Q: The target is the CheC domain protein from Rubinisphaera.

Target sequence: MNNGQAAQRTTEILNPVIQATRETFELMLDCAIEKVGVSLLEATDEQNDILATIALTGETNGSICLQFPRQTAFGVVERLVQIEPEEVDDLVCDCIGELANVIGGGTKSKLQQFALTLGLPQIVRTHSLRKCFAHEAQPLCLSYNSGLGPFHIAFAFENEGETNSAVSRAV

Starting binder: MIEEKMDRFLEIMKDYGSEVFLQYFDFYYELVKNILLGKIPKERIQRFLEFKIKNPPKGADVDKIKKIKEEVEKLI

Computed backbone of the complex, before any changes:
């Protein structure tokens, strides 16, 4: 298995994130999406990207980060509110933030076993997607295509085994 | 008139708005405006509001969210 430590917790959370993302785009944006890849998150260029990160805390702790190229974010805003943005402004950030809230909330509702609490989204425009996660985290990255443009969803949750599985395996 | 209805929306937000909505104020303002202009179906804001009621963020006053939904539905 690919190191094994992330597989159990990540598998439990992966499908809920995929389902919440699809439901959000279909129901809120009337937009079909196509998942085109799943990979470990690596350092990437952040040019023309808007990031929204949202924490989920409870019996496990983690975060979900949405990454939109600028043109995809503008497409989302146009679909949501019928306004054509000329720059990344408060309206763009509000729209992307509310989308993060819906995806995070949908994920929370599909993971009731962890009794999660949803934090407030933070919009980030100054660093790469990888920097939204702790150095020791092993985030997964979901790559999507859509009629509004490409985008990524990255997430990582504490796996009781990620830090503790090195200890457990040494036993 | 749309202007009068947008003034009513502002009153609804003044009476029942919370950080949950004020954080996204520009989104909700433009959404209501474009629904009233006939550019967006009213189901869109209903779905966002129903979602917030079902999945309230930490510290949200669900009764106020329900009141916003009721008053906005009268408006649109």
């Amino acid at each position: 298995m690919n190191n094994g430590q992330a597989a159990q917790r990540t598998t439990e959370i992966l499908n809920p994130v995929i389902q919440a993302t699809r439901e959000t785009f279909e129901l809120m944006l009337d937009c079909a999406i196509e998942k085109v890849g799943v990979s470990l998150l690596e350092a990437t260029d952040e040019q023309n990207d808007i990031l929204a990160t949202i924490a989920l805390t409870g019996e496990t702790n983690g975060s979900i980060c949405l990454q939109f190229p600028r043109q995809t974010a503008f497409g989302v805003v146009e679909r949501l509110v019928q306004i054509e943005p000329e720059e990344v402004d408060d309206l763009v950030c509000d729209c992307i933030g509310e989308l993060a809230n819906v995806i995070g909330g949908g994920t929370k509702s599909k993971l009731q076993q962890f009794a999660l609490t949803l934090g407030l989204p933070q919009i980030v425009r100054t660093h790469s997607l990888r920097k939204c996660f702790a150095h020791e985290a092993q985030p997964l990255c979901l790559s999507y295509n859509s009629g509004l443009g490409p985008f990524h969803i990255a997430f990582a949750f504490e796996n009781e085994g990620e830090t503790n599985s090195a200890v457990s395996r040494a036993v | 008139m749309i202007e009068e209805k947008m003034d009513r929306f502002l009153e609804i937000m003044k009476d029942y708005g919370s950080e949950v909505f004020l954080q996204y104020f520009d989104f909700y303002y433009e959404l209501v405006k474009n629904i009233l202009l006939g550019k967006i179906p009213k189901e869109r804001i209903q779905r966002f509001l129903e979602f917030k009621i079902k999945n309230p963020p930490k510290g949200a006053d669900v009764d106020k969210i329900k009141k916003i939904k009721e008053e906005v539905e009268k408006l649109i």

A: All structures and outcomes here are computed rather than measured, with each effect reflecting how a prediction rates the interface.

Q: What does R47->Y do in the binder's third helix?

A: It scores below the starting design. R47 hydrogen-bonds to the backbone of target L27 and rests against target M28. Tyrosine keeps only the M28 contact, and a new bond from binder N55 to target K108 apparently fails to compensate.

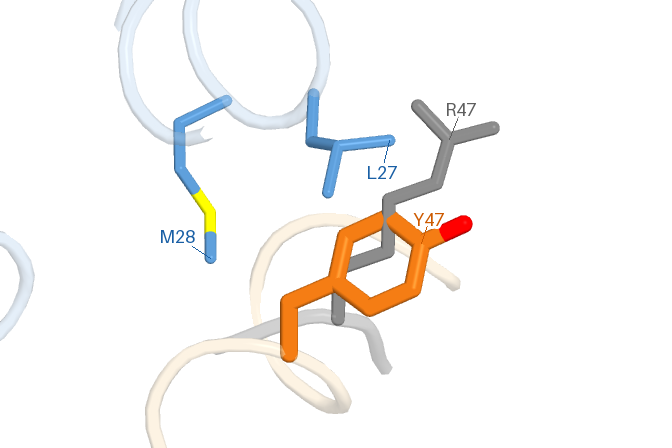
R47->Y beside target L27 and M28, with the old side chain gray, the new one orange and target residues blue. Each close-up shows one of several predicted models, with close polar atoms joined by dashes; the text counts only contacts that most of the models share.

Q: And K52->H, further along that helix?

A: It scores level with the incumbent, still the starting design. The salt bridge to target E98 becomes a hydrogen bond, suggesting that a full positive charge is dispensable here.

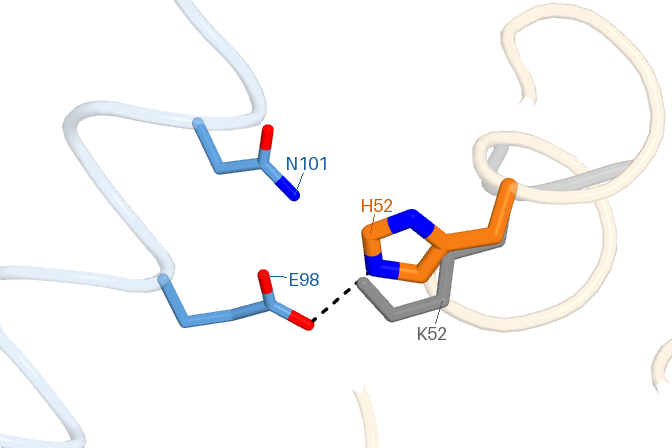
K52->H with target E98 and N101.

Q: How about Y28->N/K39->N, in the second helix and the following loop?

A: The predicted effect is strongly negative, and the mutant cannot be placed reliably on the target. Binder Y28 both touches and hydrogen-bonds to target E98, whereas K39 only grazes target Q82. Losing the ring is the likelier cause, though the pair leaves that unsettled.

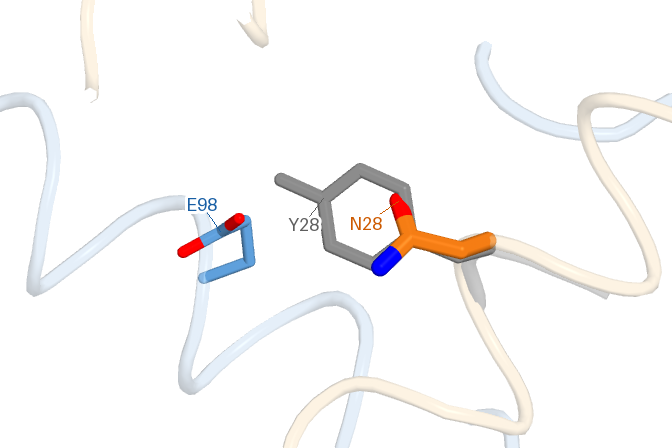
Y28->N near target E98, with the mutant laid onto the earlier pose.

Q: What happens with F48->V in the third helix?

A: It is predicted to bind much more weakly. F48 sits among target M28, L80, E98 and V102, a largely hydrophobic patch. Valine only brushes M28 and E98, so it is probably too small to fill the space.

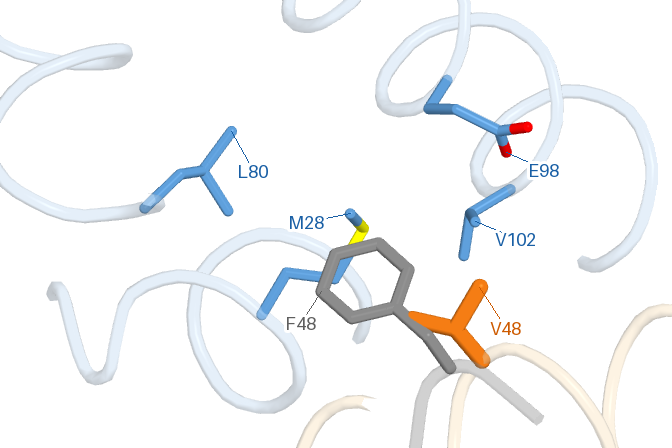
F48->V among target M28, L80, E98 and V102.

Q: What about Y28->F on its own?

A: This mutant scores far below the incumbent. The ring still lies against target E98, but the hydrogen bond disappears with the hydroxyl. That single polar group therefore appears to matter greatly.

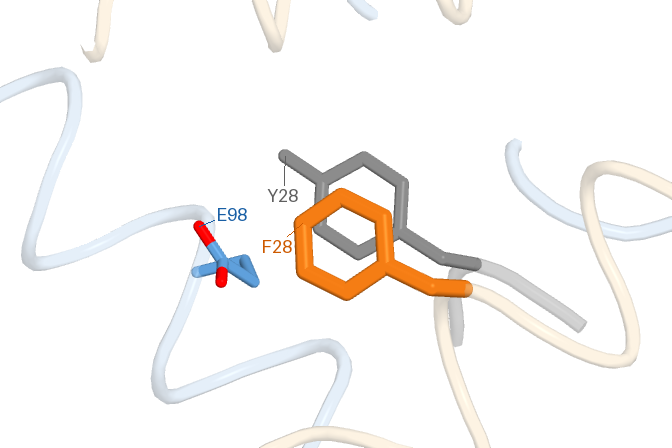
Y28->F next to target E98.

Q: How does R44->D fare in the third helix?

A: It is predicted to impair binding severely. Arginine hydrogen-bonds to the backbone of target M28, R79 and L80. Aspartate, short and unable to donate such bonds, holds no lasting contact, and binder R47 also loses its bond to target L27.

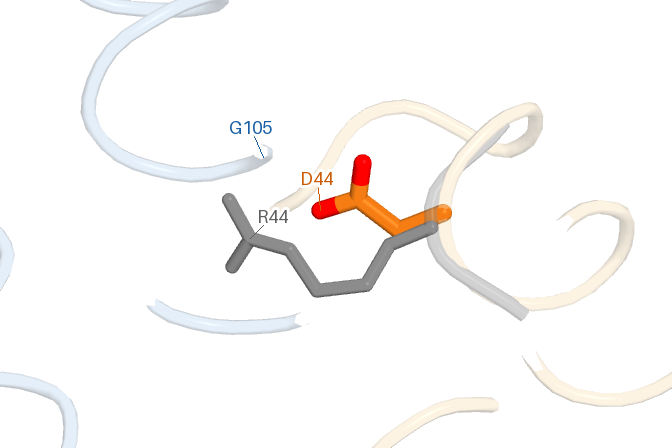
R44->D with target G105, the old binder laid onto the new pose.

Q: And R44->M?

A: It underperforms in silico, though less drastically than aspartate. Methionine is long and uncharged but only skims target M28. Together the two mutants suggest that this position needs hydrogen-bond donors as well as reach.

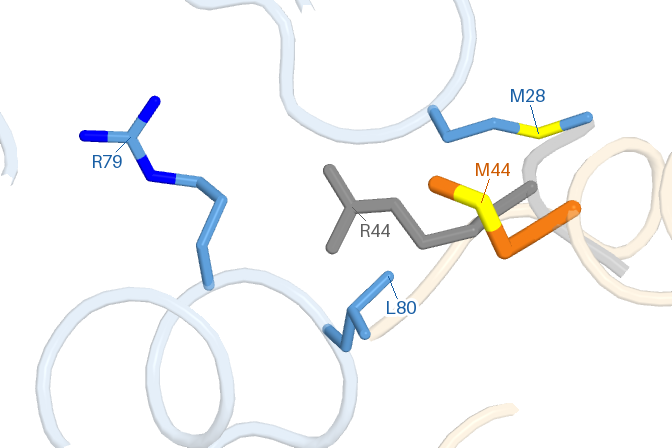
R44->M near target M28, R79 and L80.

Q: What comes of F25->M/K52->Q, across the second and third helices?

A: The mutant falls far below the incumbent's score. Either residue at binder position 25 hardly meets target D94, while Q52 trades the salt bridge with target E98 for a hydrogen bond. Histidine made that same trade without penalty, so the contacts leave the drop unexplained.

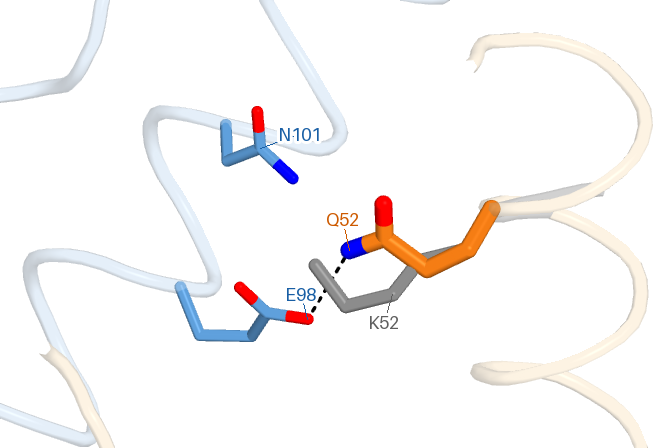
K52->Q with target E98 and N101.

Q: And E30->D/F51->R, in the same two helices?

A: Predicted binding is much weaker, and no dependable pose emerges. Binder E30 lies against target V81, I83 and L91, while F51 covers target M28, V102, G105 and G106. Shortening the first or putting a charge on the second's nonpolar patch could each be responsible.

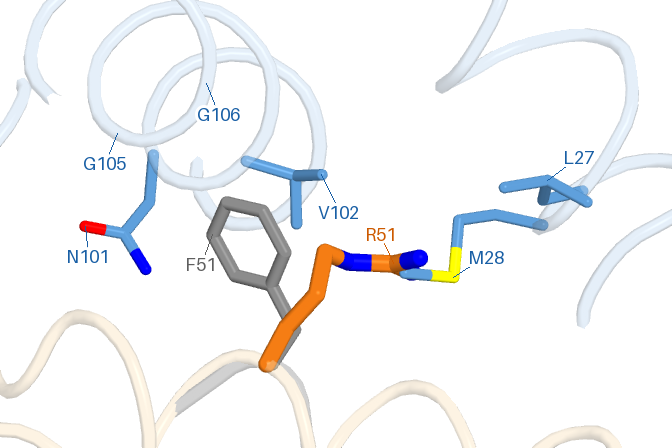
F51->R near target M28, V102, G105 and G106, with the mutant laid onto the earlier pose.

Q: What about L31->W in the second helix, with P57->Y in the loop after the third?

A: The pair underperforms badly in silico. W31 makes fuller contact with target V81, and Y57, like proline, only grazes target N101 and L118. Meanwhile binder R44 loses its bond to target L80, and R47 lets go of target L27 and M28. Added bulk may displace the arginines, though neither replacement is isolated.

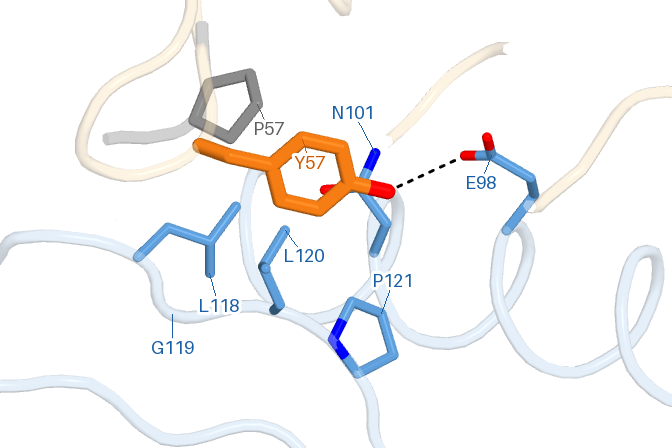
P57->Y near target N101, L118 and L120.

Q: How does D26->N/K58->E do, in the second helix and that same loop?

A: It is predicted to improve binding and becomes the incumbent. Binder D26 sits close to target D90 and D94, like charge against like. Asparagine removes that repulsion and adds a hydrogen bond to D94. E58 loosens the loop's hold on target T117 and L118, so charge relief is the more plausible explanation, although the two come together.

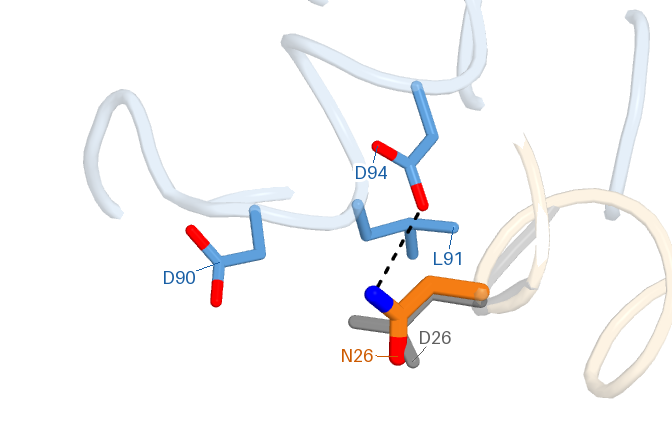
D26->N beside target D90, L91 and D94.

Q: On that new background, what does R47->L do?

A: It outperforms the incumbent in silico and is carried forward. Leucine gives up the bond to target L27's backbone but nestles against both L27 and M28. The earlier tyrosine engaged only M28, so the gain may come from fitting both nonpolar side chains.

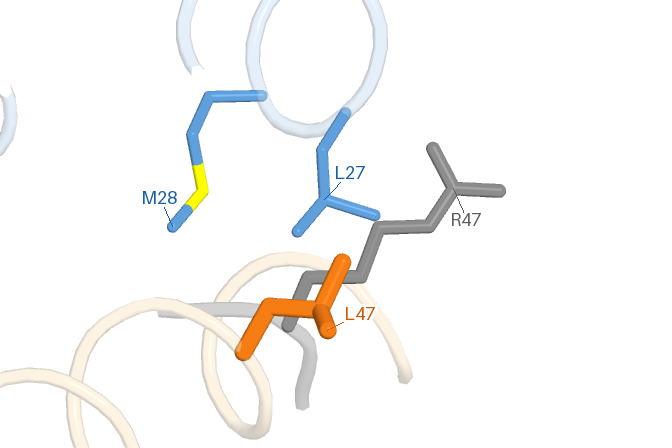
R47->L beside target L27 and M28.

Q: And N34->M/F48->D, in the second and third helices?

A: The predicted effect is sharply negative. M34 forfeits a hydrogen bond to the backbone of target V81. D48 abandons the hydrophobic patch and puts a negative charge near target E98, with which binder Y28 loses contact. The valine result makes position 48 a strong suspect, but M34 may contribute.

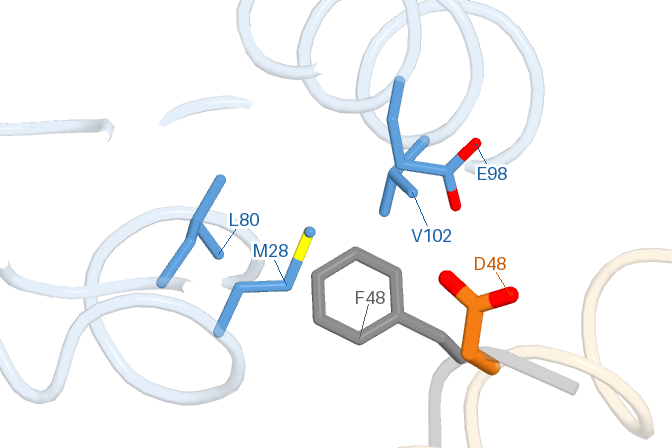
F48->D among target M28, L80, E98 and V102.

Q: What about P57->S in the loop?

A: This mutant is predicted to bind more tightly and takes over as the incumbent. Proline by now touches target L118 and L120. Serine keeps only L118, while binder Y24 gains contact with target N101. A more flexible loop might help, but the contacts offer no clear reason.

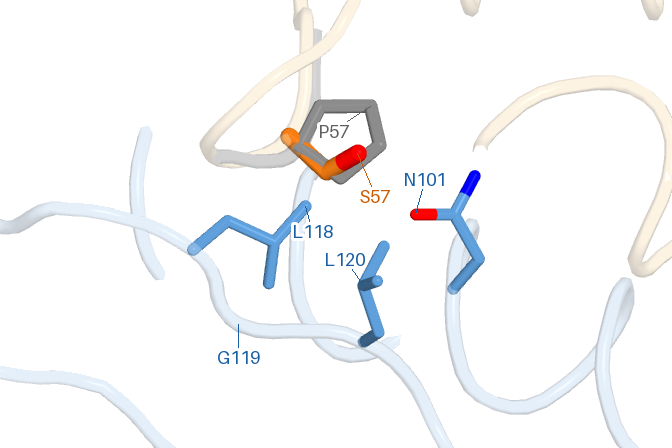
P57->S near target N101, L118, G119 and L120.

Q: How does K39->T fare, between the second and third helices?

A: The score is essentially unchanged, so the incumbent stays. Lysine and threonine both only brush target Q82, as fits a position at the interface's edge.

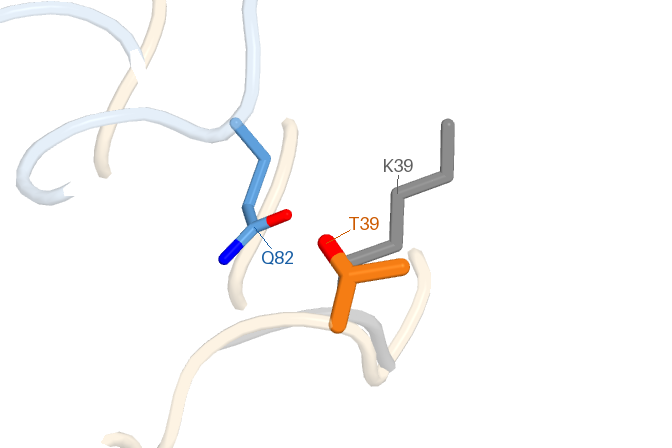
K39->T near target Q82.

Q: And N26->S?

A: The predicted effect is neutral, and asparagine is retained. Serine no longer touches target D90 but keeps the L91 contact and the hydrogen bonds to D94. Either small, uncharged polar residue seems to suit this acidic spot.

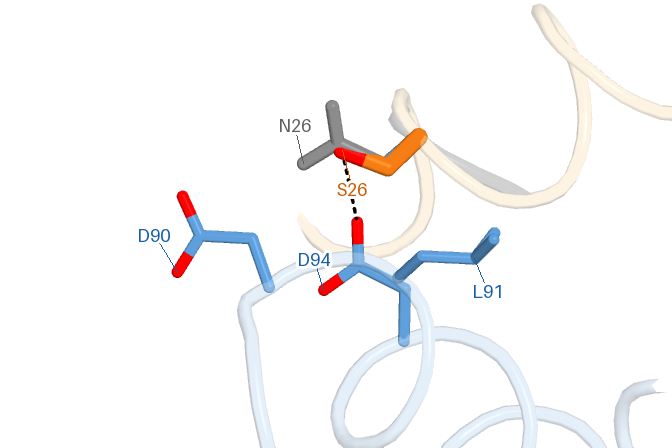
N26->S beside target D90, L91 and D94.

Q: Which design is best overall?

A: The one carrying D26->N/R47->L/P57->S/K58->E. It scores far above the start, with a confidently predicted interface.

Final binder: MIEEKMDRFLEIMKDYGSEVFLQYFNFYYELVKNILLGKIPKERIQLFLEFKIKNPSEGADVDKIKKIKEEVEKLI

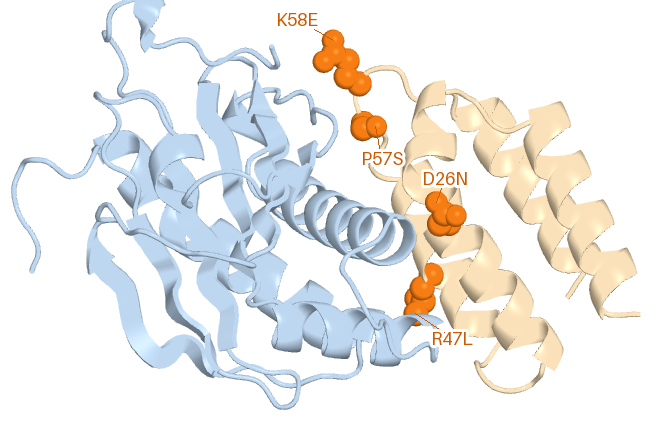
The final complex, with the target pale blue, the binder pale orange and side chains that differ from the start as orange spheres.

Q: What does this target want from a binder?

A: The predictions favor a large hydrophobic residue at binder position 48, where phenylalanine meets target M28, L80 and V102, and leucine at 47 against target L27 and M28. Binder F27 and F51 extend this nonpolar surface, though neither is varied alone.

They also favor well-placed hydrogen-bond donors: binder Y28's hydroxyl for target E98, R44 for the backbone of target R79 and L80, and asparagine or serine at binder position 26 for target D94. In the binder's loops, serine is preferred to proline at 57, and 39 accepts threonine.

The changes to avoid are shrinking binder residue 48, removing the donors at 28 or 44, and placing tyrosine at 47. Less certainly, since the evidence comes from paired replacements, the predictions also disfavor acidic side chains facing target D90, D94 or E98.